Mutations in a nanobody modeled against endoribonuclease YbeY

The starting design is a 114-residue nanobody modeled on endoribonuclease YbeY from the Patescibacteria group. All structures and binding changes are computed predictions, with no laboratory measurement behind them. Residues are numbered sequentially along each chain, without antibody-specific numbering.

Target: MISIEVMNLTKQKIAEKDVMLTIKKIIKKLRQKKGFSFLKTVDLSIAFIGEGEMKKINKKYRKINKPTDELSFLLSKTKTKLSGEILLCPTIINQKNYSLLTTHYSLKLNYLLAHAFLHLCGFDHKTNKQYKVMEKIAKKLY

Starting design: QVQLVETGGGLVQPGGSLRLSCTASGFKLNVLFQTWYRQAPGKQRELVAVILPAFPVNNYTDSVRGRFTISRDNTKNMVYLQMNSLKPEDTAVYYCNVPSASSWGQGTQVTVSS

Structure prediction before any mutation:
Amino acid sequence: MISIEVMNLTKQKIAEKDVMLTIKKIIKKLRQKKGFSFLKTVDLSIAFIGEGEMKKINKKYRKINKPTDELSFLLSKTKTKLSGEILLCPTIINQKNYSLLTTHYSLKLNYLLAHAFLHLCGFDHKTNKQYKVMEKIAKKLY
Amino acid sequence: QVQLVETGGGLVQPGGSLRLSCTASGFKLNVLFQTWYRQAPGKQRELVAVILPAFPVNNYTDSVRGRFTISRDNTKNMVYLQMNSLKPEDTAVYYCNVPSASSWGQGTQVTVSS
């Protein structure tokens, strides 16, 4: 069972249905892969927040006193269930290029949704090798 | 089925305080946004406060910021709205909600009058 909530806490227009469809597609593709049995049940909250609120959260939890485009927070992970939250800042997303050869907001958002969810699944990109593995998987999701 | 019950409304003088409670039965609230809305006579229902499930971050509409506090007690499966420095314009029926399920409680009346 996949249960997803999306809420826009900003004044910017967000295509919440498209976000919902994209993240469901990402989860369904990952569930088909070996090693993802913990995705049998997924509870996920996705919130779009402003720069000010993102800055406060980033300072509190990462000790970085500036806004960021994305934060993810794992609530629980069992053998068959993943629960978590993804926070997105549309203003910062608009400002970044992500090496996608496009400024199209929807494509940048799909990139971030894939990467944020992989972070919740336990993928990391602290090294160049880890980054390349994560990118390879993410490209197949969207 | 999810049932939401709001309690704690009443009549209070300007400057007073009330604490609203929201209880969900048959469902755990721990991974969903919890919100408070209010509807004054002749007006549309408006968002008052939201609490995020994973991050302890509260967001408020401007008219209540600094006066109202949303909180959650996971051990009791309850969400609260502490309302301080109440004003006559805060008079409304207050609803708690679970946005993803479109679940509405019955509401609790708050009346601020001298």
């Amino acid at each position: 069972m996949i249960s997803i909530e999306v809420m826009n806490l900003t004044k910017q227009k967000i295509a919440e249905k498209d976000v919902m469809l994209t993240i469901k597609k990402i989860i369904k593709k990952l569930r088909q892969k070996k090693g993802f049995s913990f995705l049998k049940t997924v509870d996920l909250s996705i919130a779009f927040i402003g720069e000010g609120e993102m800055k406060k959260i980033n300072k509190k939890y990462r000790k970085i006193n500036k806004p960021t485009d994305e934060l993810s927070f794992l609530l629980s992970k069992t053998k068959t269930k993943l629960s978590g939250e993804i926070l997105l800042c549309p203003t910062i997303i608009n400002q970044k290029n992500y090496s996608l050869l496009t400024t199209h907001y929807s494509l940048k958002l799909n990139y971030l949704l894939a990467h944020a969810f992989l972070h919740l699944c336990g993928f990391d990109h602290k090294t160049n090798k880890q980054y390349k593995v994560m990118e390879k998987i993410a490209k197949k999701l969207y | 089925q999810v049932q939401l019950v709001e309690t704690g409304g009443g009549l209070v003088q300007p400057g007073g305080s009330l604490r609203l409670s929201c209880t969900a039965s048959g469902f755990k609230l721990n991974v969903l946004f919890q919100t408070w809305y209010r509807q004054a006579p002749g007006k549309q229902r408006e968002l008052v406060a939201v609490i995020l499930p994973a991050f302890p971050v509260n967001n408020y509409t401007d008219s209540v910021r600094g006066r109202f506090t949303i909180s959650r007690d996971n051990t009791k499966n309850m969400v609260y709205l502490q309302m301080n420095s109440l004003k006559p314009e805060d008079t409304a029926v207050y609803y708690c909600n679970v946005p993803s399920a479109s679940s509405w409680g019955q509401g609790t009346q708050v009346t601020v009058s001298s």

The nanobody sits across the target's strands. In CDR1, Phe33 lies over target Glu5, Val6, Met7, Ser45 and Ala47. CDR2 forms backbone hydrogen bonds with target Glu85 and reaches helical residues Glu53, Ile57 and Tyr61, while CDR3 meets target Glu5 and Met7. Each round is compared with the working design, the best so far.

1. For the modeled complex, Ala54Ile in CDR2 is a roughly affinity-neutral change. Isoleucine keeps alanine's contacts with target Leu75 and Glu85 and adds Gly84. The site appears to accept extra bulk without rewarding it, and Ala54 stays.

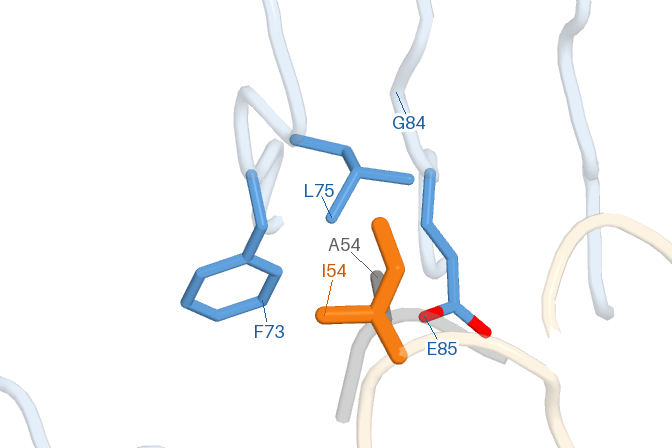
Ala54Ile near target Leu75, Gly84 and Glu85, with the old side chain gray, the new one orange and target residues blue. Here and below, any dashes link polar atoms that lie close in one sampled model; the description keeps to bonds found in a majority of the models.

2. Looking at Leu52Tyr in CDR2, the predicted binding verdict is unfavorable. Leucine only grazes target Leu9, Ala47, Glu85 and Leu87, yet the tyrosine variant cannot be placed reliably. A larger ring with a hydroxyl may fit this mostly nonpolar patch poorly.

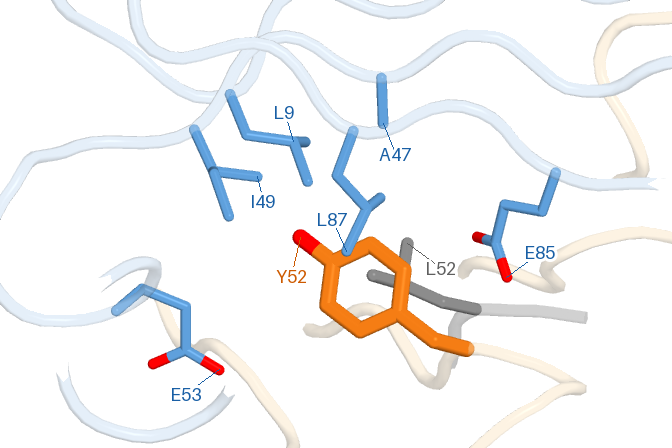
Leu52Tyr near target Leu9, Ala47, Glu85 and Leu87.

3. The modeled complex suggests that Phe33Tyr loosens binding. Phenylalanine spans the target strands carrying Met7 and Ala47, whereas tyrosine yields no dependable arrangement. Its hydroxyl may lack room or a hydrogen-bonding partner.

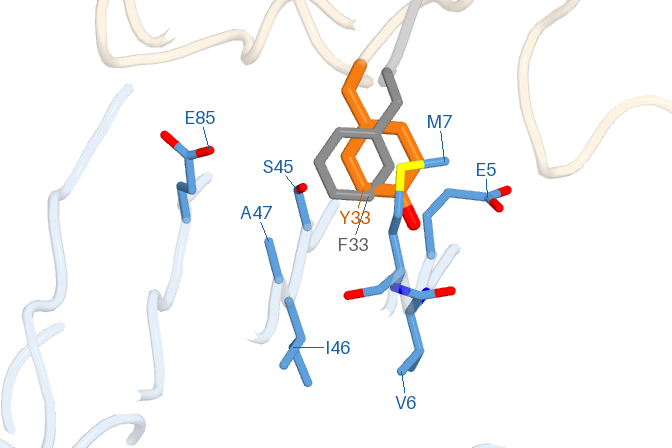
Phe33Tyr near target Glu5, Met7, Ser45 and Ala47.

4. Together, Phe55Ile in CDR2 and Pro99Arg in CDR3 are predicted to enhance affinity. Ile55 keeps target Tyr61, Phe73 and the backbone bond to Glu85 but gives up Ile57 and Leu87. Arg99 retains proline's contact with target Met7, adding a hydrogen bond to the Val6 backbone and a salt bridge with Glu16. Binder Asp62 also pairs with target Lys11. The charge pairs plausibly help, although neither mutation is tested alone. Both enter the working design.

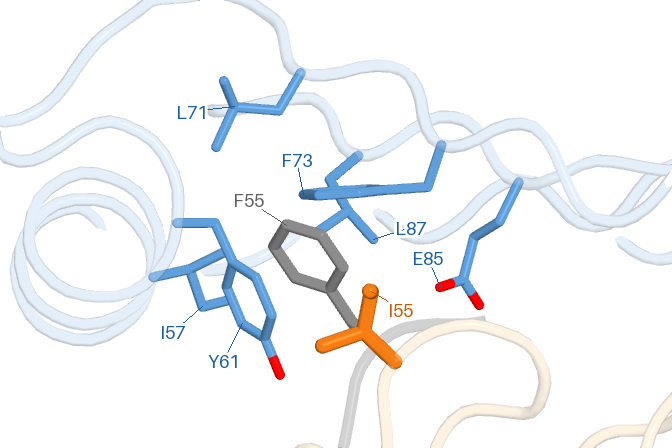
Phe55Ile near target Ile57, Tyr61, Phe73 and Leu87.

5. For Leu32Gly in CDR1, the computed verdict on binding is favorable. Leucine rests on target Glu5, which glycine only brushes. Elsewhere, Phe33 gains target Ile46, Val57 gains Leu87 and Arg99 bonds to Ser3, while binder Pro53 loses Ser45 and Glu85. The benefit may come from this resettling of the loops. Gly32 is carried forward.

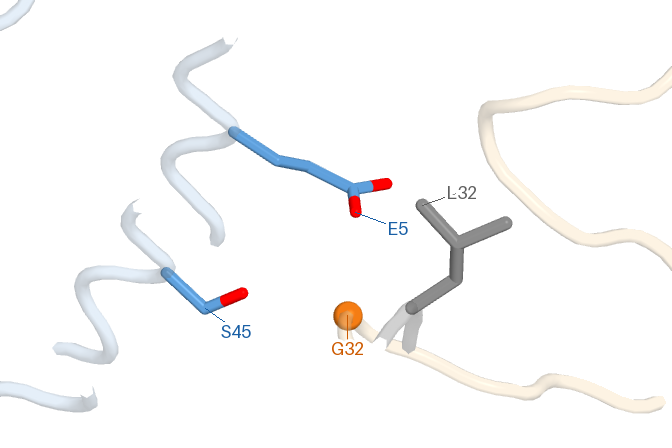
Leu32Gly near target Glu5 and Ser45.

6. Modeling suggests that Leu52Asn greatly loosens binding. Leucine now lies against target Glu85, and with asparagine no credible complex emerges. The two are similar in size, which points to a need for hydrophobic character.

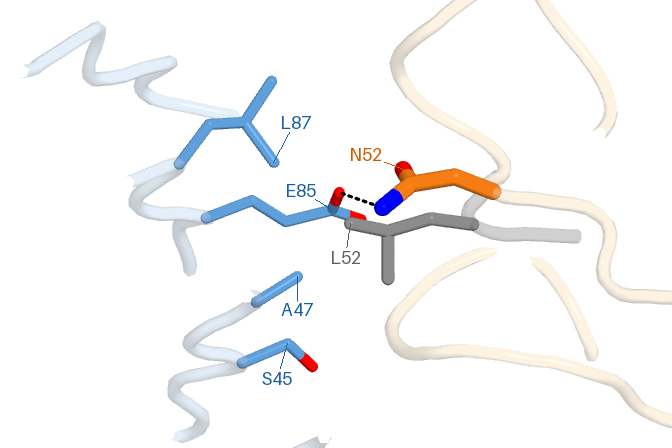
Leu52Asn near target Ala47, Glu85 and Leu87.

7. Gly32Tyr is predicted to be about neutral for affinity. Tyrosine restores packing on target Glu5, and the Ile46, Leu87 and Ser3 contacts from round 5 give way to others at Val6, Ala47 and Ser45. Since a large ring does about as well as glycine, small size alone cannot explain round 5. Gly32 stays.

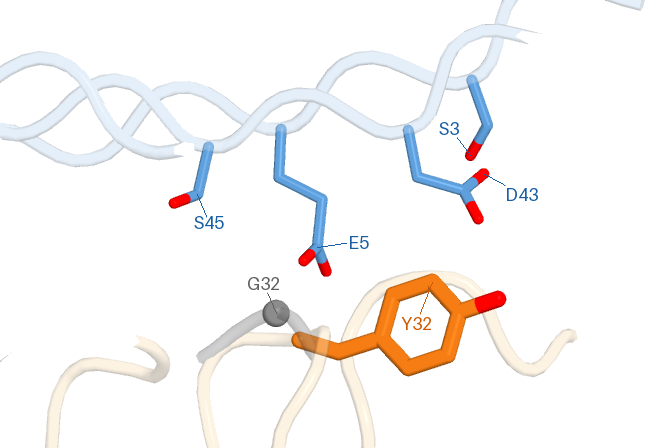
Gly32Tyr near target Ser3, Glu5 and Ser45.

8. Looking at Phe33Pro with Leu52Phe, the predicted verdict is unfavorable. Of phenylalanine's target contacts, Pro33 keeps only Met7, and with no amide hydrogen it cannot donate a backbone bond to Glu5. Phe52 adds target Leu9 and Ala47, but Ile55 loses its bond to Glu85. The shrunken footprint at position 33 is a plausible cause, though the two effects cannot be separated.

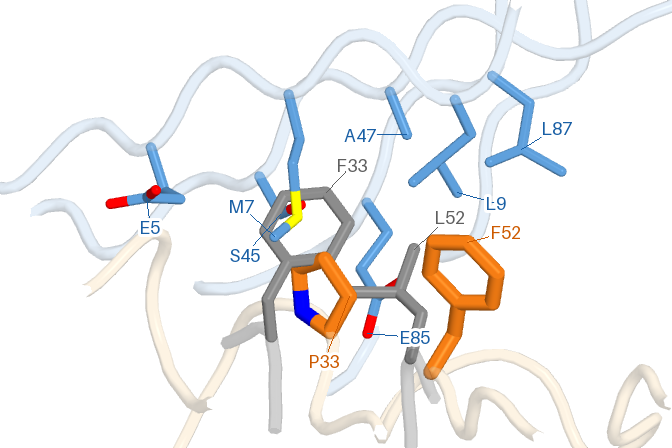
Phe33Pro and Leu52Phe near target Met7, Leu9, Ala47 and Glu85.

9. The modeled complex suggests that Val50Leu in CDR2, combined with Arg99Lys, weakens binding. Leu50 keeps target Leu9 but loses Met7. Lys99 still engages target Ser3 and Asp43, but lacks arginine's salt bridge with Glu5 and bond to the Leu44 backbone. Lysine's single amine may serve fewer partners than arginine's broad guanidinium group, although either mutation could be responsible.

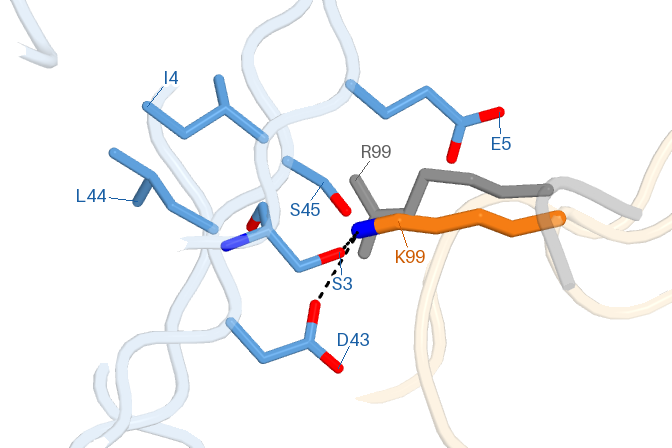
Arg99Lys near target Ser3, Glu5, Asp43 and Leu44.

10. In the prediction, Phe33Leu is a strongly affinity-reducing change. Phenylalanine covers target Glu5, Met7 and Ser45 through Ala47, whereas the leucine variant finds no reliable placement. Hydrophobicity alone seems insufficient, and the flat ring probably matters.

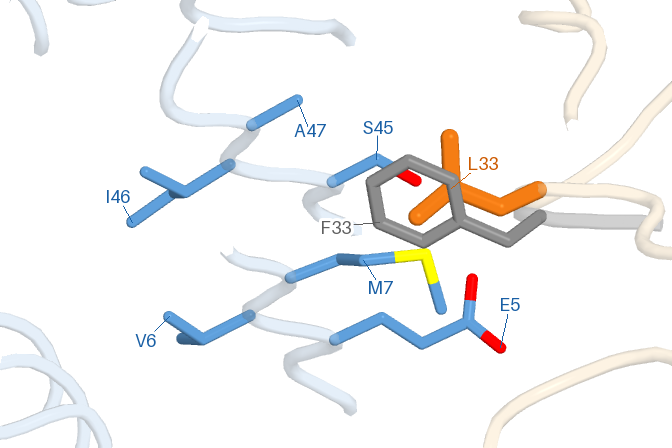
Phe33Leu near target Met7, Ser45, Ile46 and Ala47.

11. For Val57Leu in CDR2, the predicted binding verdict is favorable. Valine contacts target Ile57 and Leu87, while leucine reaches Ile49, Glu53 and Ile57. Binder Ile55 picks up Leu87 and loses its packing on Tyr61. The longer side chain probably fills this largely hydrophobic junction of strand and helix better. Leu57 joins the working design.

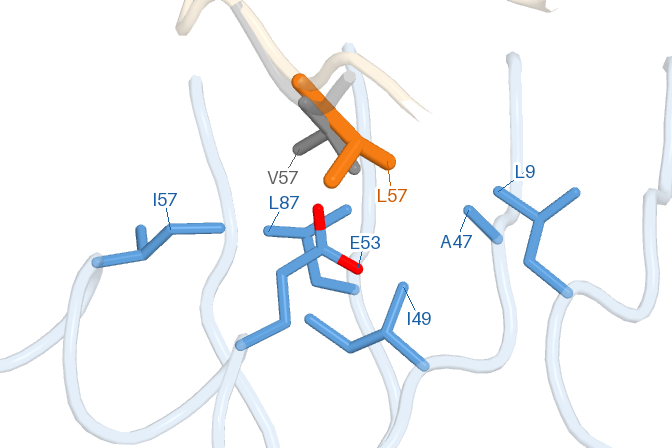
Val57Leu near target Ile49, Glu53, Ile57 and Leu87.

12. Modeling suggests that Leu52Asn, applied to the updated working design, greatly loosens binding. Leucine's contact with target Glu85 again gives way to an uncertain placement, so the neighboring Leu57 does not rescue the polar substitution.

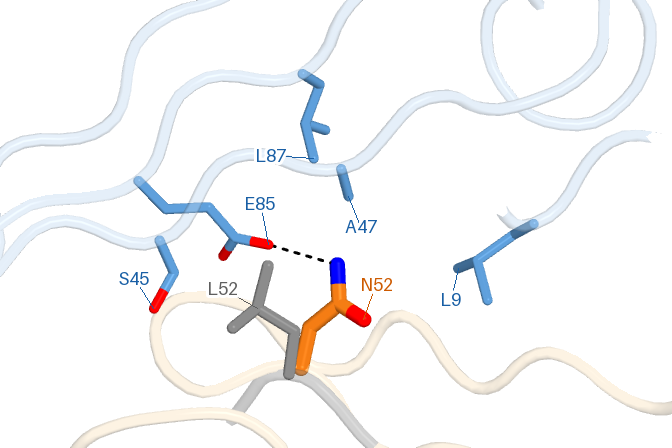
Leu52Asn near target Leu9, Ala47, Glu85 and Leu87.

13. Gly32Leu with Phe33Gly is computed to reduce affinity sharply. No trustworthy complex forms. Leu32 is compatible with the starting pose, so removal of the ring covering target Met7 and Ala47 is the likelier cause, though it is not isolated.

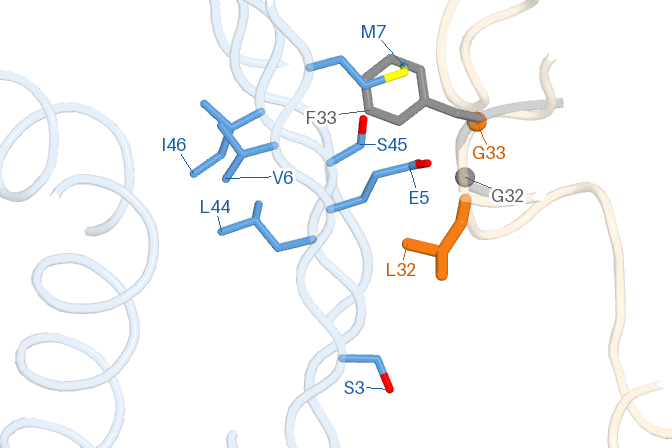
Gly32Leu and Phe33Gly near target Glu5, Met7 and Ser45.

14. Looking at Leu29Ser in CDR1, the predicted verdict is favorable. Neither side chain makes lasting contact with the target. Binder framework residue Leu47 gains target Met7, while Ala54 loses its backbone bond to Glu85. These shifts do not clearly explain the result. Ser29 is carried forward.

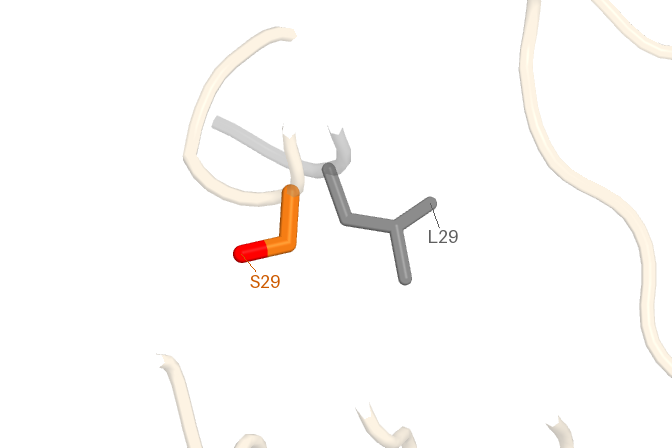
Leu29Ser, with no target residue close enough to draw.

15. The modeled complex suggests that Asn30Met in CDR1 loosens binding. Neither residue steadily touches the target, but binder Leu47 loses Met7. The effect is presumably indirect, perhaps through loop shape, and Asn30 stays.

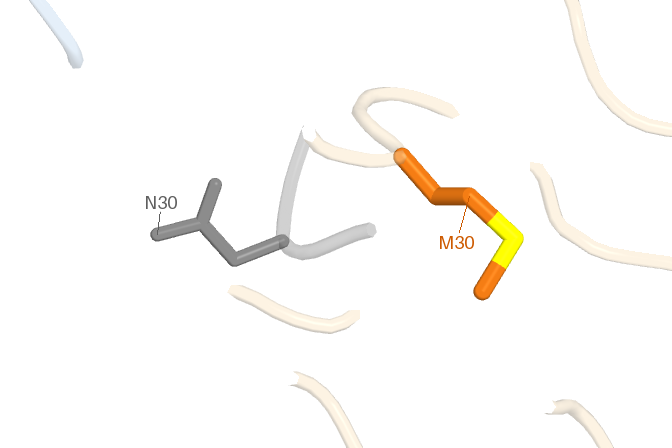
Asn30Met, with the old binder laid onto the new pose and no target residue close enough to draw.

16. Leu52Ala is predicted to be a strongly affinity-reducing change. Alanine scarcely reaches target Glu85. Binder Pro53 and Ala54 gain contacts there, but Ile55 loses target Leu87 and its backbone bond to Tyr61, and Leu47 loses Met7. Given the tyrosine and asparagine results, leucine's particular size and nonpolar shape may hold CDR2 in position.

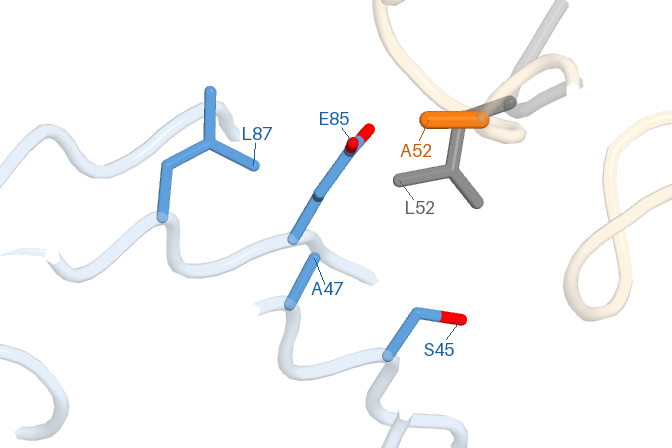
Leu52Ala near target Ala47, Glu85 and Leu87.

17. For Asn59Ile in CDR2 with Arg99His, the computed binding verdict is unfavorable. Ile59 keeps target Leu9 and adds Glu53, while Leu57 loses Ile49. His99 hydrogen-bonds to target Ser3 and Glu5 but lacks arginine's salt bridge and its bonds to Leu44 and Ser45. Shorter and mostly uncharged, histidine may suit this acidic patch less well, although the pairing leaves the cause open.

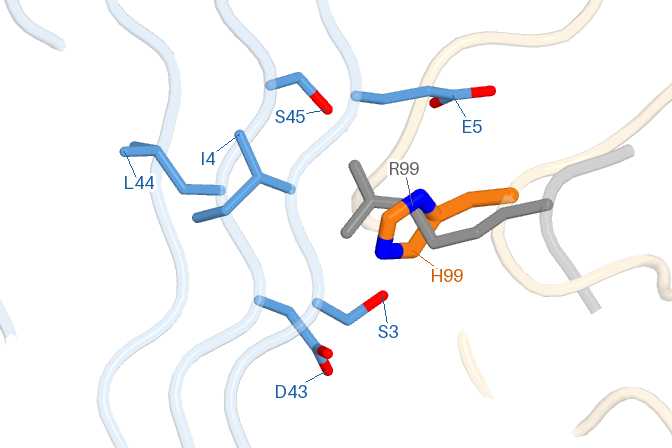
Arg99His near target Ser3, Glu5, Asp43 and Ser45.

18. Modeling suggests that Val31Ala in CDR1, with Pro56Asp in CDR2, tightens binding. Ala31 largely gives up valine's contact with target Leu75. Asp56 forms a salt bridge with target Lys60, which proline only skims. Ile55 trades target Ile57 for Tyr61, and Leu57 gains Ile57 and Leu87. The charge pair is a plausible contributor, but neither mutation is isolated. Both are kept.

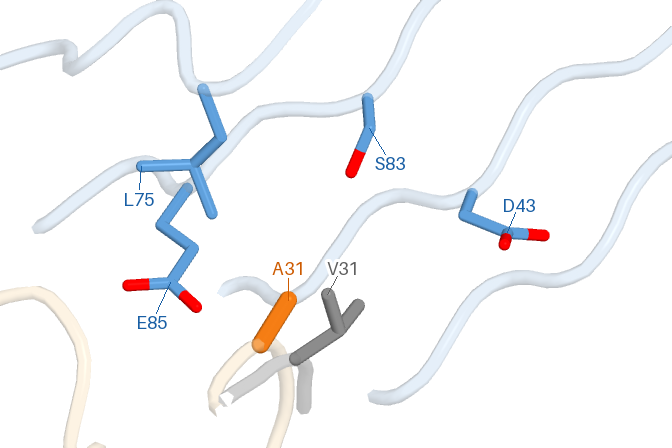
Val31Ala near target Leu75, Ser83 and Glu85.

The best design overall comes from round 18 and carries Leu29Ser, Val31Ala, Leu32Gly, Phe55Ile, Pro56Asp, Val57Leu and Pro99Arg. Its interface is modeled with confidence, and its predicted binding is far better than that of the starting design.

Final design: QVQLVETGGGLVQPGGSLRLSCTASGFKSNAGFQTWYRQAPGKQRELVAVILPAIDLNNYTDSVRGRFTISRDNTKNMVYLQMNSLKPEDTAVYYCNVRSASSWGQGTQVTVSS

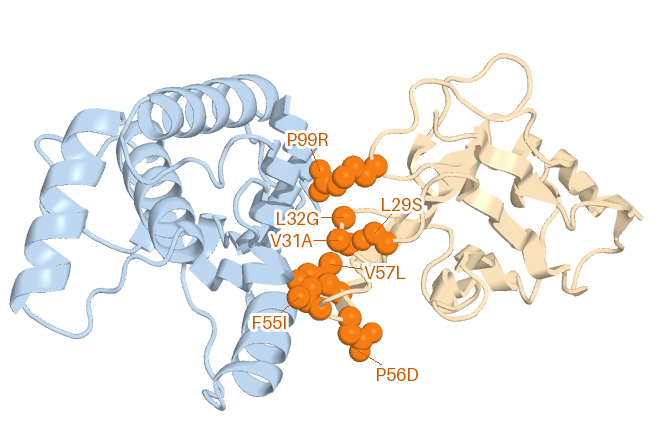
The final complex, with the target pale blue, the binder pale orange and side chains that differ from the start as orange spheres.

Against this target, the predictions favor a hydrophobic center bordered by complementary charges. Binder position 33 prefers phenylalanine over target Met7 and Ser45 through Ala47, and position 52 prefers leucine despite its sparse contacts. Aliphatic side chains complete the center: Val50 on target Met7 and Leu9, Ile55 on Tyr61, Phe73 and Leu87, and Leu57 on Ile49, Ile57 and Leu87.

Around this center, the favored design places Arg99 at target Glu5 and Asp43, Asp56 opposite target Lys60, and Asp62 opposite target Lys11, although none of these is tested alone. Serine is preferred to leucine at position 29, while positions 32 and 54 tolerate some larger residues without gain. The predictions argue against tyrosine or leucine at 33, tyrosine, asparagine or alanine at 52, methionine at 30 and, less certainly, replacing Arg99 with lysine or histidine.